# Mutating a nanobody against ribosomal RNA large subunit methyltransferase H

Target, ribosomal RNA large subunit methyltransferase H: MKLLIVAVGQRVPDWAQTACNDYAKRLPPELKLELKAVKTEPRAGKTLASLLAAERGRIEAAIPRGAQVVALDERGTRLTTLALAERLRGWQLVGDTVALLVGGPDGLDPALRQAAHERIRLSDLTLPHALVRVLLIEQLYRAWSLHAGHPYHRE

Starting nanobody: QVQLVESGGGLVQAGGTLKLSCAASGSISSLNVLAWYRQAPGKQRELVASINYVDRTVYADSVKGRFTISKDNAENTLYLRMNSLKPEDTAVYYCKATDYEGPGDIDYWGQGTQVTVSS

Backbone model:
């Protein structure tokens, strides 16, 4: 199966890019991870609604036909590590692409959040959007390591 | 509260066709995700197909090209057309609806309909 992360923001701090790359390399061949970063919409002279709609268009263009869409959303299901591992297994049984959507500084357009096939929440804490990207990839690796019996899940 | 009632299951020969229906007690146009799941004896319940309110569909690899999910908002009904049925499609098929309007996601499930595919 393919895990596609569609994230708003093509520029992230070097520490975030390094961490994303490190955890992505650890994932097994059966969990192909791809990160597609789309451009942030410039804020000058725009309403929040117009800004989010433009970012939605870029996100939608990056989602393959037939992909299951999962939004990272503050109102989504709070997942423990065990619960995320169970979700990952469920996605593997379907066998198609899962597109995980990560919003920019202003979050995801409501239309994307409402249209998602699933909504998940990784934390109740407010996090910088670059850190959310890193956390998502780390938690996907941790979830896999739990099923595989890999010692990482204990860390 | 939404109630879901499946119908259209039964016994069919391999290679045959069935159309499952799921009647909802309320408007399905306000529901974010509608889906079909199935559970064979001794196996976990698995996603067969889903459709969101903007008509984006997802299919399990095992049913792609054979099954079609659709909905009729006017009749408040979700459908699954199953073509080229195989014995491994034998399962109880469940209708699911998800509503994002509550304080968290709310899932509604039907009671299921049996599909049996004979060789």
């Amino acid at each position: 199966m393919k895990l596609l992360i569609v994230a708003v923001g093509q520029r992230v701090p070097d520490w975030a890019q390094t961490a994303c790359n490190d955890y992505a390399k650890r994932l097994p061949p059966e969990l192909k991870l791809e990160l597609k970063a789309v451009k942030t919409e410039p804020r000058a002279g725009k309403t929040l609604a117009s800004l989010l709609a433009a970012e939605r268009g870029r996100i939608e263009a990056a989602i393959p036909r037939g992909a299951q869409v999962v939004a990272l959303d503050e109102r989504g299901t709070r997942l423990t590590t065990l619960a995320l591992a169970e979700r990952l297994r469920g996605w593997q049984l379907v066998g198609d692409t899962v597109a995980l959507l990560v919003g920019g500084p202003d979050g995801l357009d409501p239309a994307l959040r409402q249209a998602a096939h699933e909504r998940i929440r990784l934390s109740d804490l407010t996090l910088p959007h670059a850190l959310v990207r890193v956390l998502l990839i780390e938690q996907l690796y941790r979830a896999w390591s739990l099923h595989a019996g890999h010692p990482y899940h204990r860390e | 509260q939404v109630q879901l009632v499946e119908s259209g299951g039964g016994l069919v020969q391999a290679g045959g066709t069935l159309k499952l229906s799921c009647a909802a007690s309320g408007s399905i146009s306000s529901l974010n995700v509608l889906a079909w799941y199935r559970q064979a004896p001794g196996k976990q319940r698995e996603l067969v197909a889903s459709i969101n309110y903007v008509d984006r569909t997802v299919y399990a690899d095992s049913v792609k090209g054979r099954f079609t999910i659709s909905k009729d908002n006017a009749e408040n009904t979700l459908y699954l057309r199953m073509n080229s049925l195989k014995p491994e499609d034998t399962a109880v098929y469940y209708c699911k609806a998800t509503d994002y309007e509550g304080p968290g996601d709310i899932d509604y499930w039907g009671q299921g309909t049996q599909v049996t595919v004979s060789s």

The site centers on target residues Arg113 to Arg119, which run from a helix through a short loop into a strand. It extends to the strand bearing Gln68 and the helix ending at Val94. Residues are numbered sequentially along each chain, without an antibody numbering scheme.

All structures and outcomes here are a model's predictions, not laboratory measurements. Each step mutates the current lead, initially the starting nanobody, and is compared with it.

## Step 1: V33Y and Y100N

Binder Val33, in CDR1, packs against target His117. Tyr100, in CDR3, lies against target Gln114, Ala116 and Arg119 and hydrogen-bonds to the backbone of Ala116, His117 and Glu118.

Predicted affinity decreases sharply, and no reliable pose emerges. Asparagine probably cannot match the ring's reach or surface, although the added bulk at 33 may also contribute.

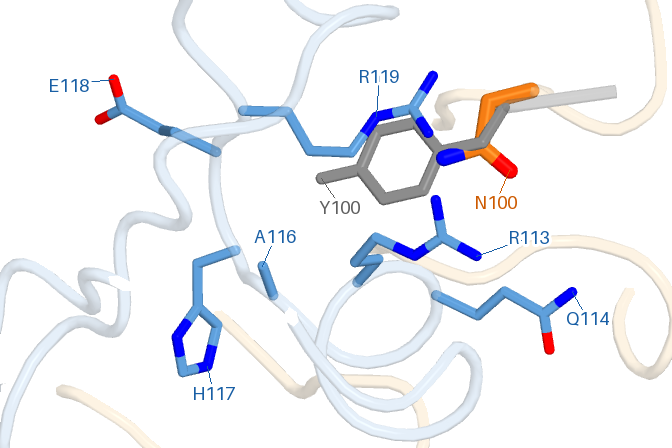
Y100N laid onto the lead's pose near target Gln114 and Ala116 to Arg119, with the old side chain gray, the new one orange and target residues blue. Only one of the repeated predictions is pictured each time, with dashes for its possible hydrogen bonds; the discussion ignores those that don't recur across predictions.

## Step 2: S50Y and R56V

In CDR2, Ser50 grazes target His117, while Arg56 packs against Ile63 and His117 and makes a backbone hydrogen bond with the latter.

The variant ranks far worse and cannot be placed with confidence. Tyrosine may crowd His117, or valine may be too short to replace arginine's packing.

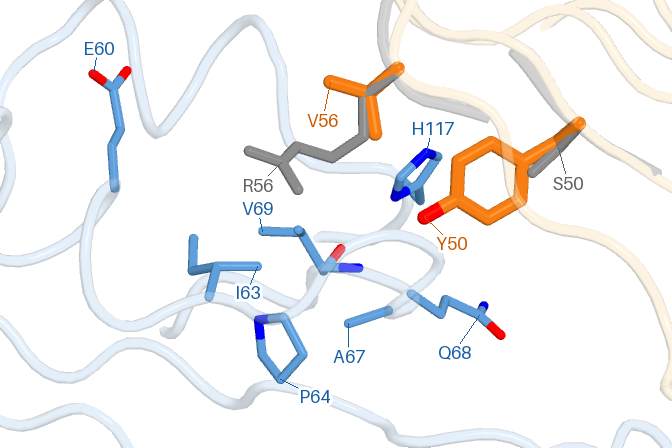
R56V and S50Y laid onto the lead's pose near target Ile63, Gln68 and His117.

## Step 3: T57I and G104D

Thr57 in CDR2 brushes target Gly66, and Gly104 in CDR3 brushes target Arg75.

The pair is computed to be favorable and becomes the current lead. Ile57 still only skims Gly66, and Asp104 has no stable partner, so the contacts do not explain the gain.

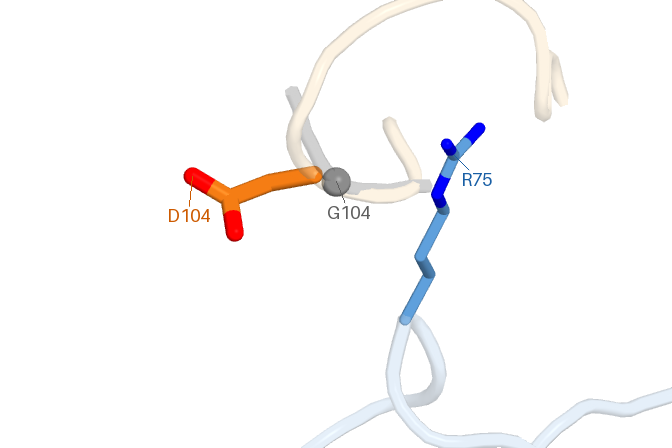
G104D beside target Arg75.

## Step 4: N32Y and Y53K

Asn32 in CDR1 hydrogen-bonds to target Gln114, including its backbone. Tyr53 in CDR2 rests on Gln114 and Ala115.

These mutations are predicted to be very harmful, leaving the pose uncertain. Charged lysine may be a poor cover for alanine's methyl group, and tyrosine may be too large at 32.

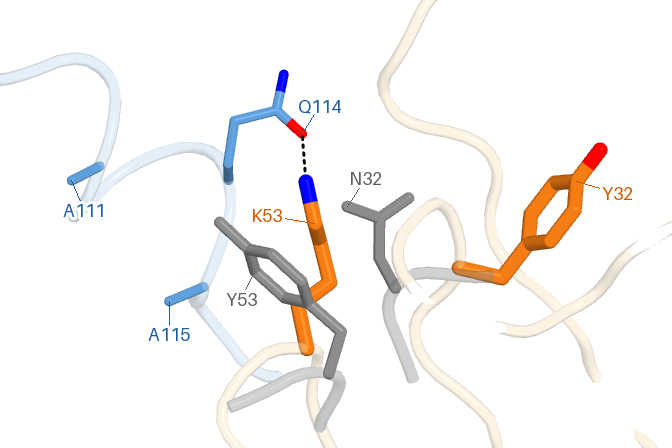
Y53K and N32Y near target Gln114 and Ala115.

## Step 5: V54I and T98I

Val54 in CDR2 touches target Ala115 lightly, and Thr98 in CDR3 has no lasting target contact.

Predicted affinity is essentially unchanged, so the lead stays. Ile54 packs against Ala115 and Ile98 just reaches His117, but binder Tyr100 loses its hydrogen bond to the His117 backbone. Small gains and losses may cancel.

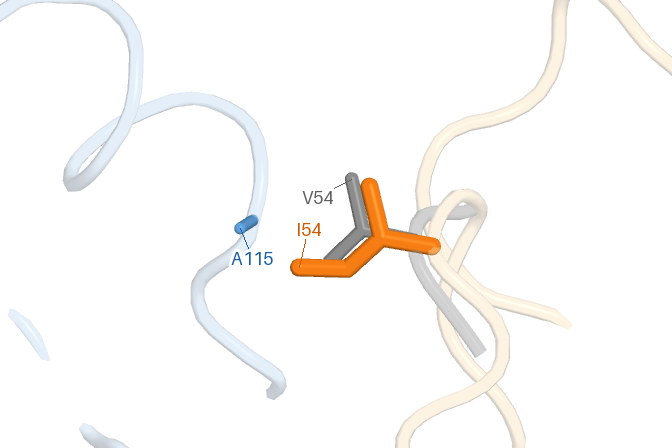
V54I beside target Ala115.

## Step 6: Y53V and R56E

Tyr53 covers target Gln114 and Ala115. Arg56 packs against target His117 and shares a backbone hydrogen bond with it.

The result is computed to be strongly unfavorable, with no dependable pose. Glutamate both shortens the side chain at 56 and reverses its charge, a plausible cause, though this step cannot separate the two mutations.

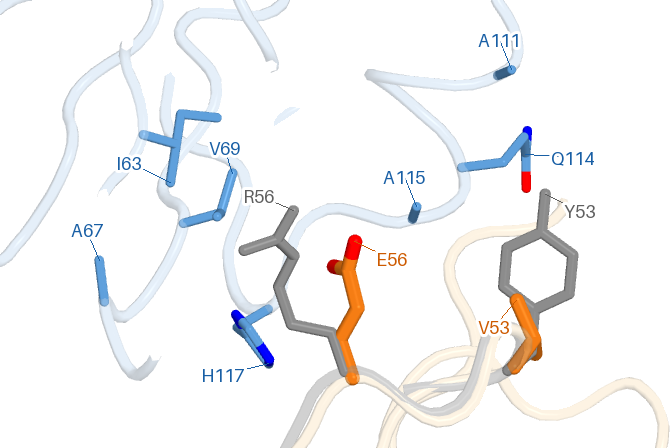
R56E and Y53V laid onto the lead's pose near target Ile63, Ala115 and His117.

## Step 7: V54I, T98I and P103R

Val54 grazes target Ala115, Thr98 has no steady partner, and Pro103 in CDR3 grazes target Arg75.

This combination ranks far worse and yields no convincing pose. The first two mutations were harmless together in step 5, which points to P103R. Losing proline may loosen CDR3, and the new positive charge may repel Arg75.

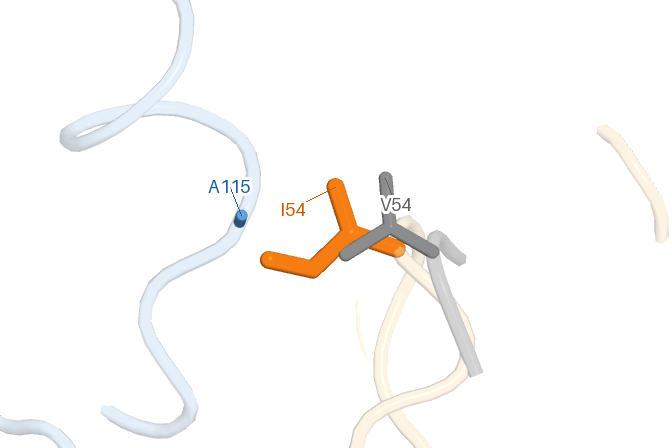
V54I laid onto the lead's pose beside target Ala115.

## Step 8: L31F and Y53K

Leu31 in CDR1 makes no persistent target contact, whereas Tyr53 lies on target Gln114 and Ala115.

Predicted affinity falls steeply. Phe31 finds no partner, and Lys53 only brushes Gln114. Elsewhere, binder Leu47 and Asp61 lose their contacts with target Val94, and Tyr100 stops packing against Ala116. Lysine again seems ill suited to 53, although it is never tested alone.

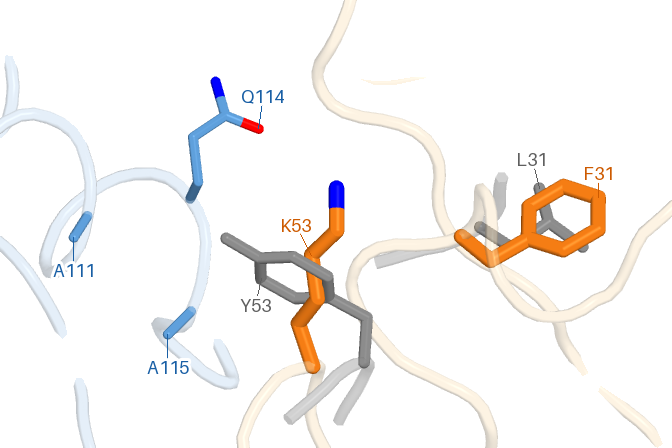
Y53K and L31F, shown with target Gln114 and Ala115.

## Step 9: Y100M and D105W

Tyr100 packs and hydrogen-bonds along the target segment from Gln114 to Arg119. Asp105, also in CDR3, forms a salt bridge with Arg119.

The variant ranks far below the lead, and its placement is unresolved. Methionine lacks tyrosine's ring and hydroxyl, and tryptophan cannot pair charges with arginine. Either loss could account for the drop.

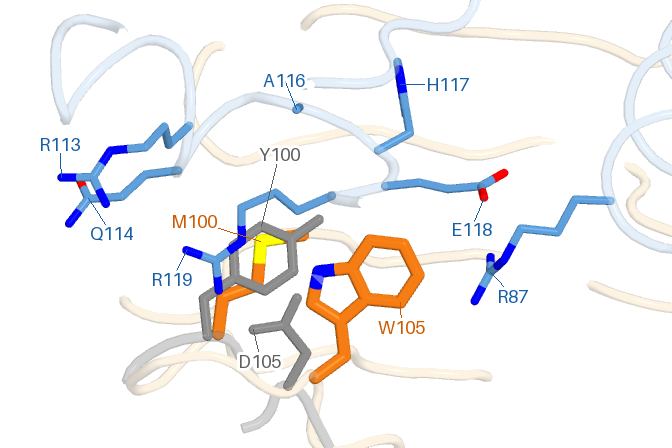
Y100M and D105W near target Gln114, His117 and Arg119.

## Step 10: Y53V, V54I and E101R

Tyr53 contacts target Gln114 and Ala115, Val54 skims Ala115, and Glu101 in CDR3 has no regular partner.

Predicted affinity increases, and all three mutations enter the current lead. Val53 and Ile54 both pack against Ala115, while Arg101 makes no steady contact. Compact nonpolar side chains plausibly suit this alanine, but no single mutation can take the credit. Since valine is tolerated at 53, R56E becomes the likelier cause of the loss in step 6.

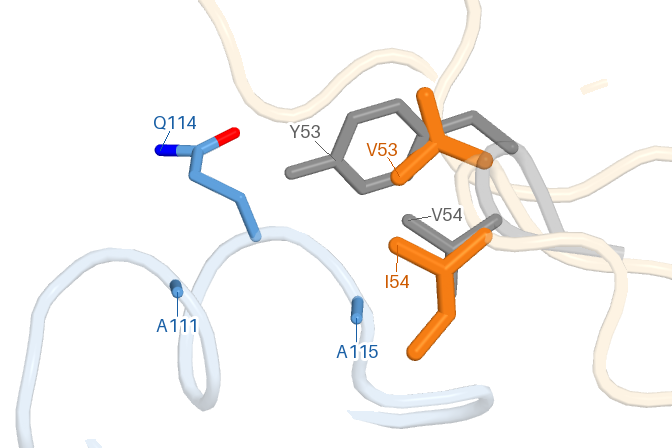
Y53V and V54I near target Gln114 and Ala115.

## Step 11: Y59F and Y100N

Tyr59 in CDR2 lightly touches target Val94. Tyr100 packs against target Gln114, Ala116 and Arg119 and bonds to the backbone of Ala116 and His117.

The pair is predicted to be severely harmful, and no trustworthy pose is found. Y59F removes only a hydroxyl from a marginal contact, so suspicion falls on Y100N, as in step 1.

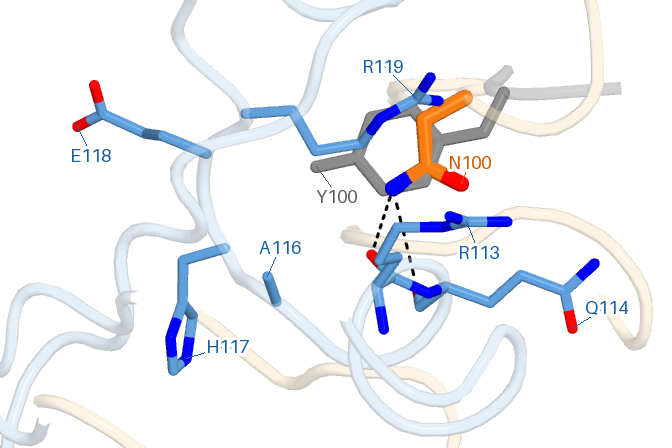
Y100N near target Gln114 and Ala116 to Arg119.

## Step 12: N32H, I54F and Y100S

Asn32 hydrogen-bonds to the backbone of target Gln114, Ile54 rests on Ala115, and Tyr100 spans Gln114 to Arg119.

The design ranks much worse, without a well-defined pose. Serine keeps a hydroxyl but probably cannot carry it as far as tyrosine does. The rings added at 32 and 54 may also crowd the target helix.

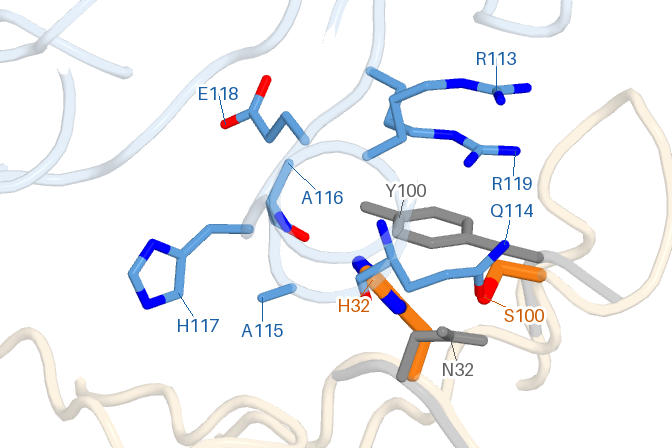
Y100S and N32H laid onto the lead's pose near target Gln114 to Arg119.

## Step 13: N32P and R101K

Asn32 bonds to the backbone of target Gln114, while Arg101 has no consistent target contact.

The mutations are predicted to be harmless but bring no gain, and the lead is kept. Pro32 packs against Gln114, and Lys101 remains unpartnered. The hydrogen bond at 32 therefore appears replaceable by compact packing.

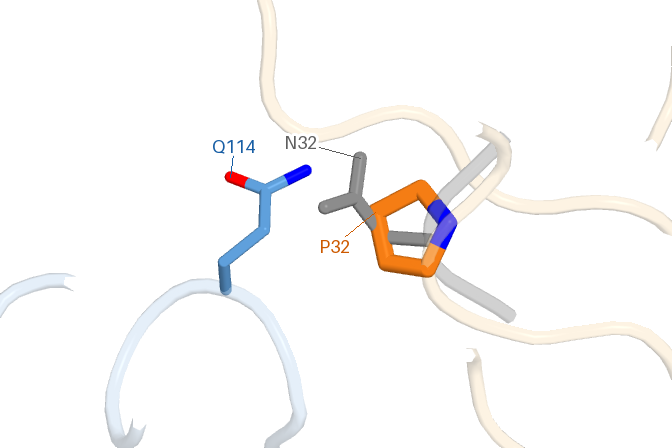
N32P beside target Gln114.

## Step 14: I54V and T98I

Ile54 sits against target Ala115, and Thr98 lacks a stable partner.

This variant ranks better and becomes the current lead. Val54 keeps the packing against Ala115, and Ile98 brushes target His117. Ile98 brought no net gain alongside Ile54 in step 5, so it may pair better with valine, but the contacts change too little to establish why.

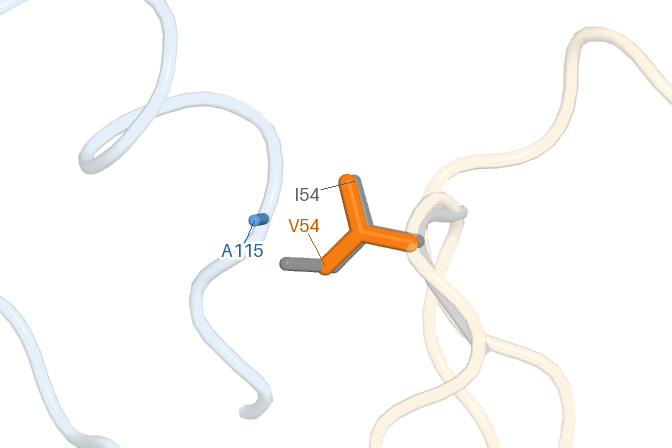
I54V beside target Ala115.

## Step 15: V54I and P103R

Val54 packs against target Ala115, and Pro103 now has no steady target contact.

Predicted affinity decreases greatly, and the lead stands. Ile54 still meets Ala115 and Arg103 grazes target Arg75, but binder Asn52 loses its packing against Ala115, as does Tyr100 against Ala116. As in step 7, arginine at 103 probably disturbs CDR3 or meets an unwelcome like charge.

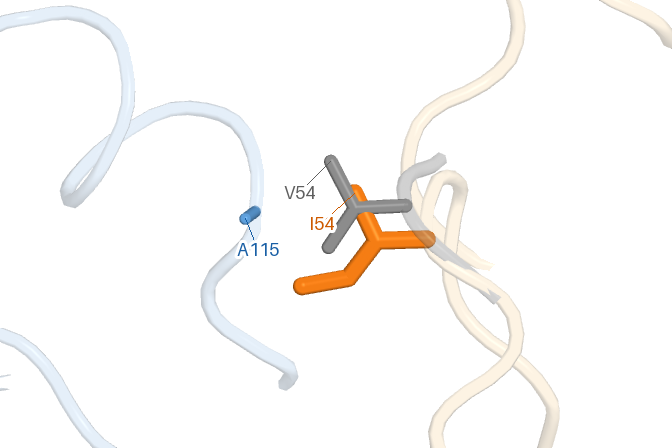
V54I, shown with target Ala115.

## The resulting design

The best design comes from step 14. It carries Y53V, T57I, T98I, E101R and G104D, ranks far better than the start and has a confidently predicted interface.

Final nanobody: QVQLVESGGGLVQAGGTLKLSCAASGSISSLNVLAWYRQAPGKQRELVASINVVDRIVYADSVKGRFTISKDNAENTLYLRMNSLKPEDTAVYYCKAIDYRGPDDIDYWGQGTQVTVSS

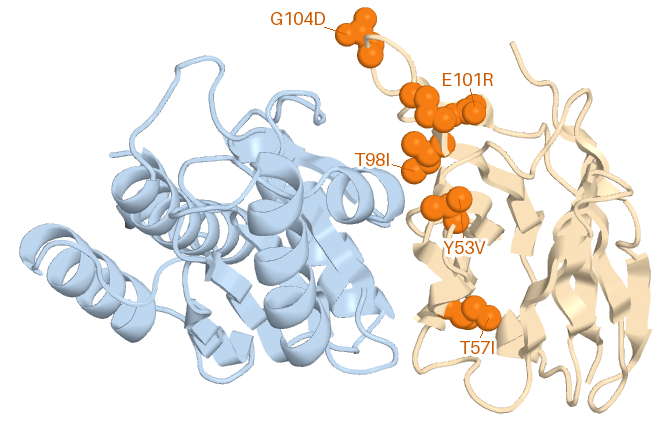
The whole final complex, with the target pale blue, the binder pale orange and side chains that differ from the start as orange spheres.

## What this target wants from a binder

The predictions favor tyrosine at binder position 100, where it packs along target Gln114, Ala116 and Arg119 and hydrogen-bonds to the target backbone. Every variant replacing it ranks far worse, though each carries other mutations too. The same caution applies to keeping Asp105, which pairs with target Arg119, and Val33 and Arg56, which pack against target His117.

Around target Ala115, the modelled interface favors compact side chains: Asn52 for a backbone hydrogen bond, and valines at 53 and 54 for packing. Position 32 accepts asparagine or proline against target Gln114.

Other binder contacts broaden the final interface, although no step tests them. Val58 packs against target Gln68 and His117, Gln44 against Arg89 and Leu93, and Leu47 against Val94. Asp61 makes a backbone hydrogen bond with target Val94 but lies near the like-charged Asp96, with which binder Lys64 forms a salt bridge.

The predictions argue against lysine at 53, valine or glutamate at 56 and arginine at 103, and more tentatively against aromatic rings at 32, 33, 50 and 54. The computed gains come from changes at the margins that leave the central contacts in place.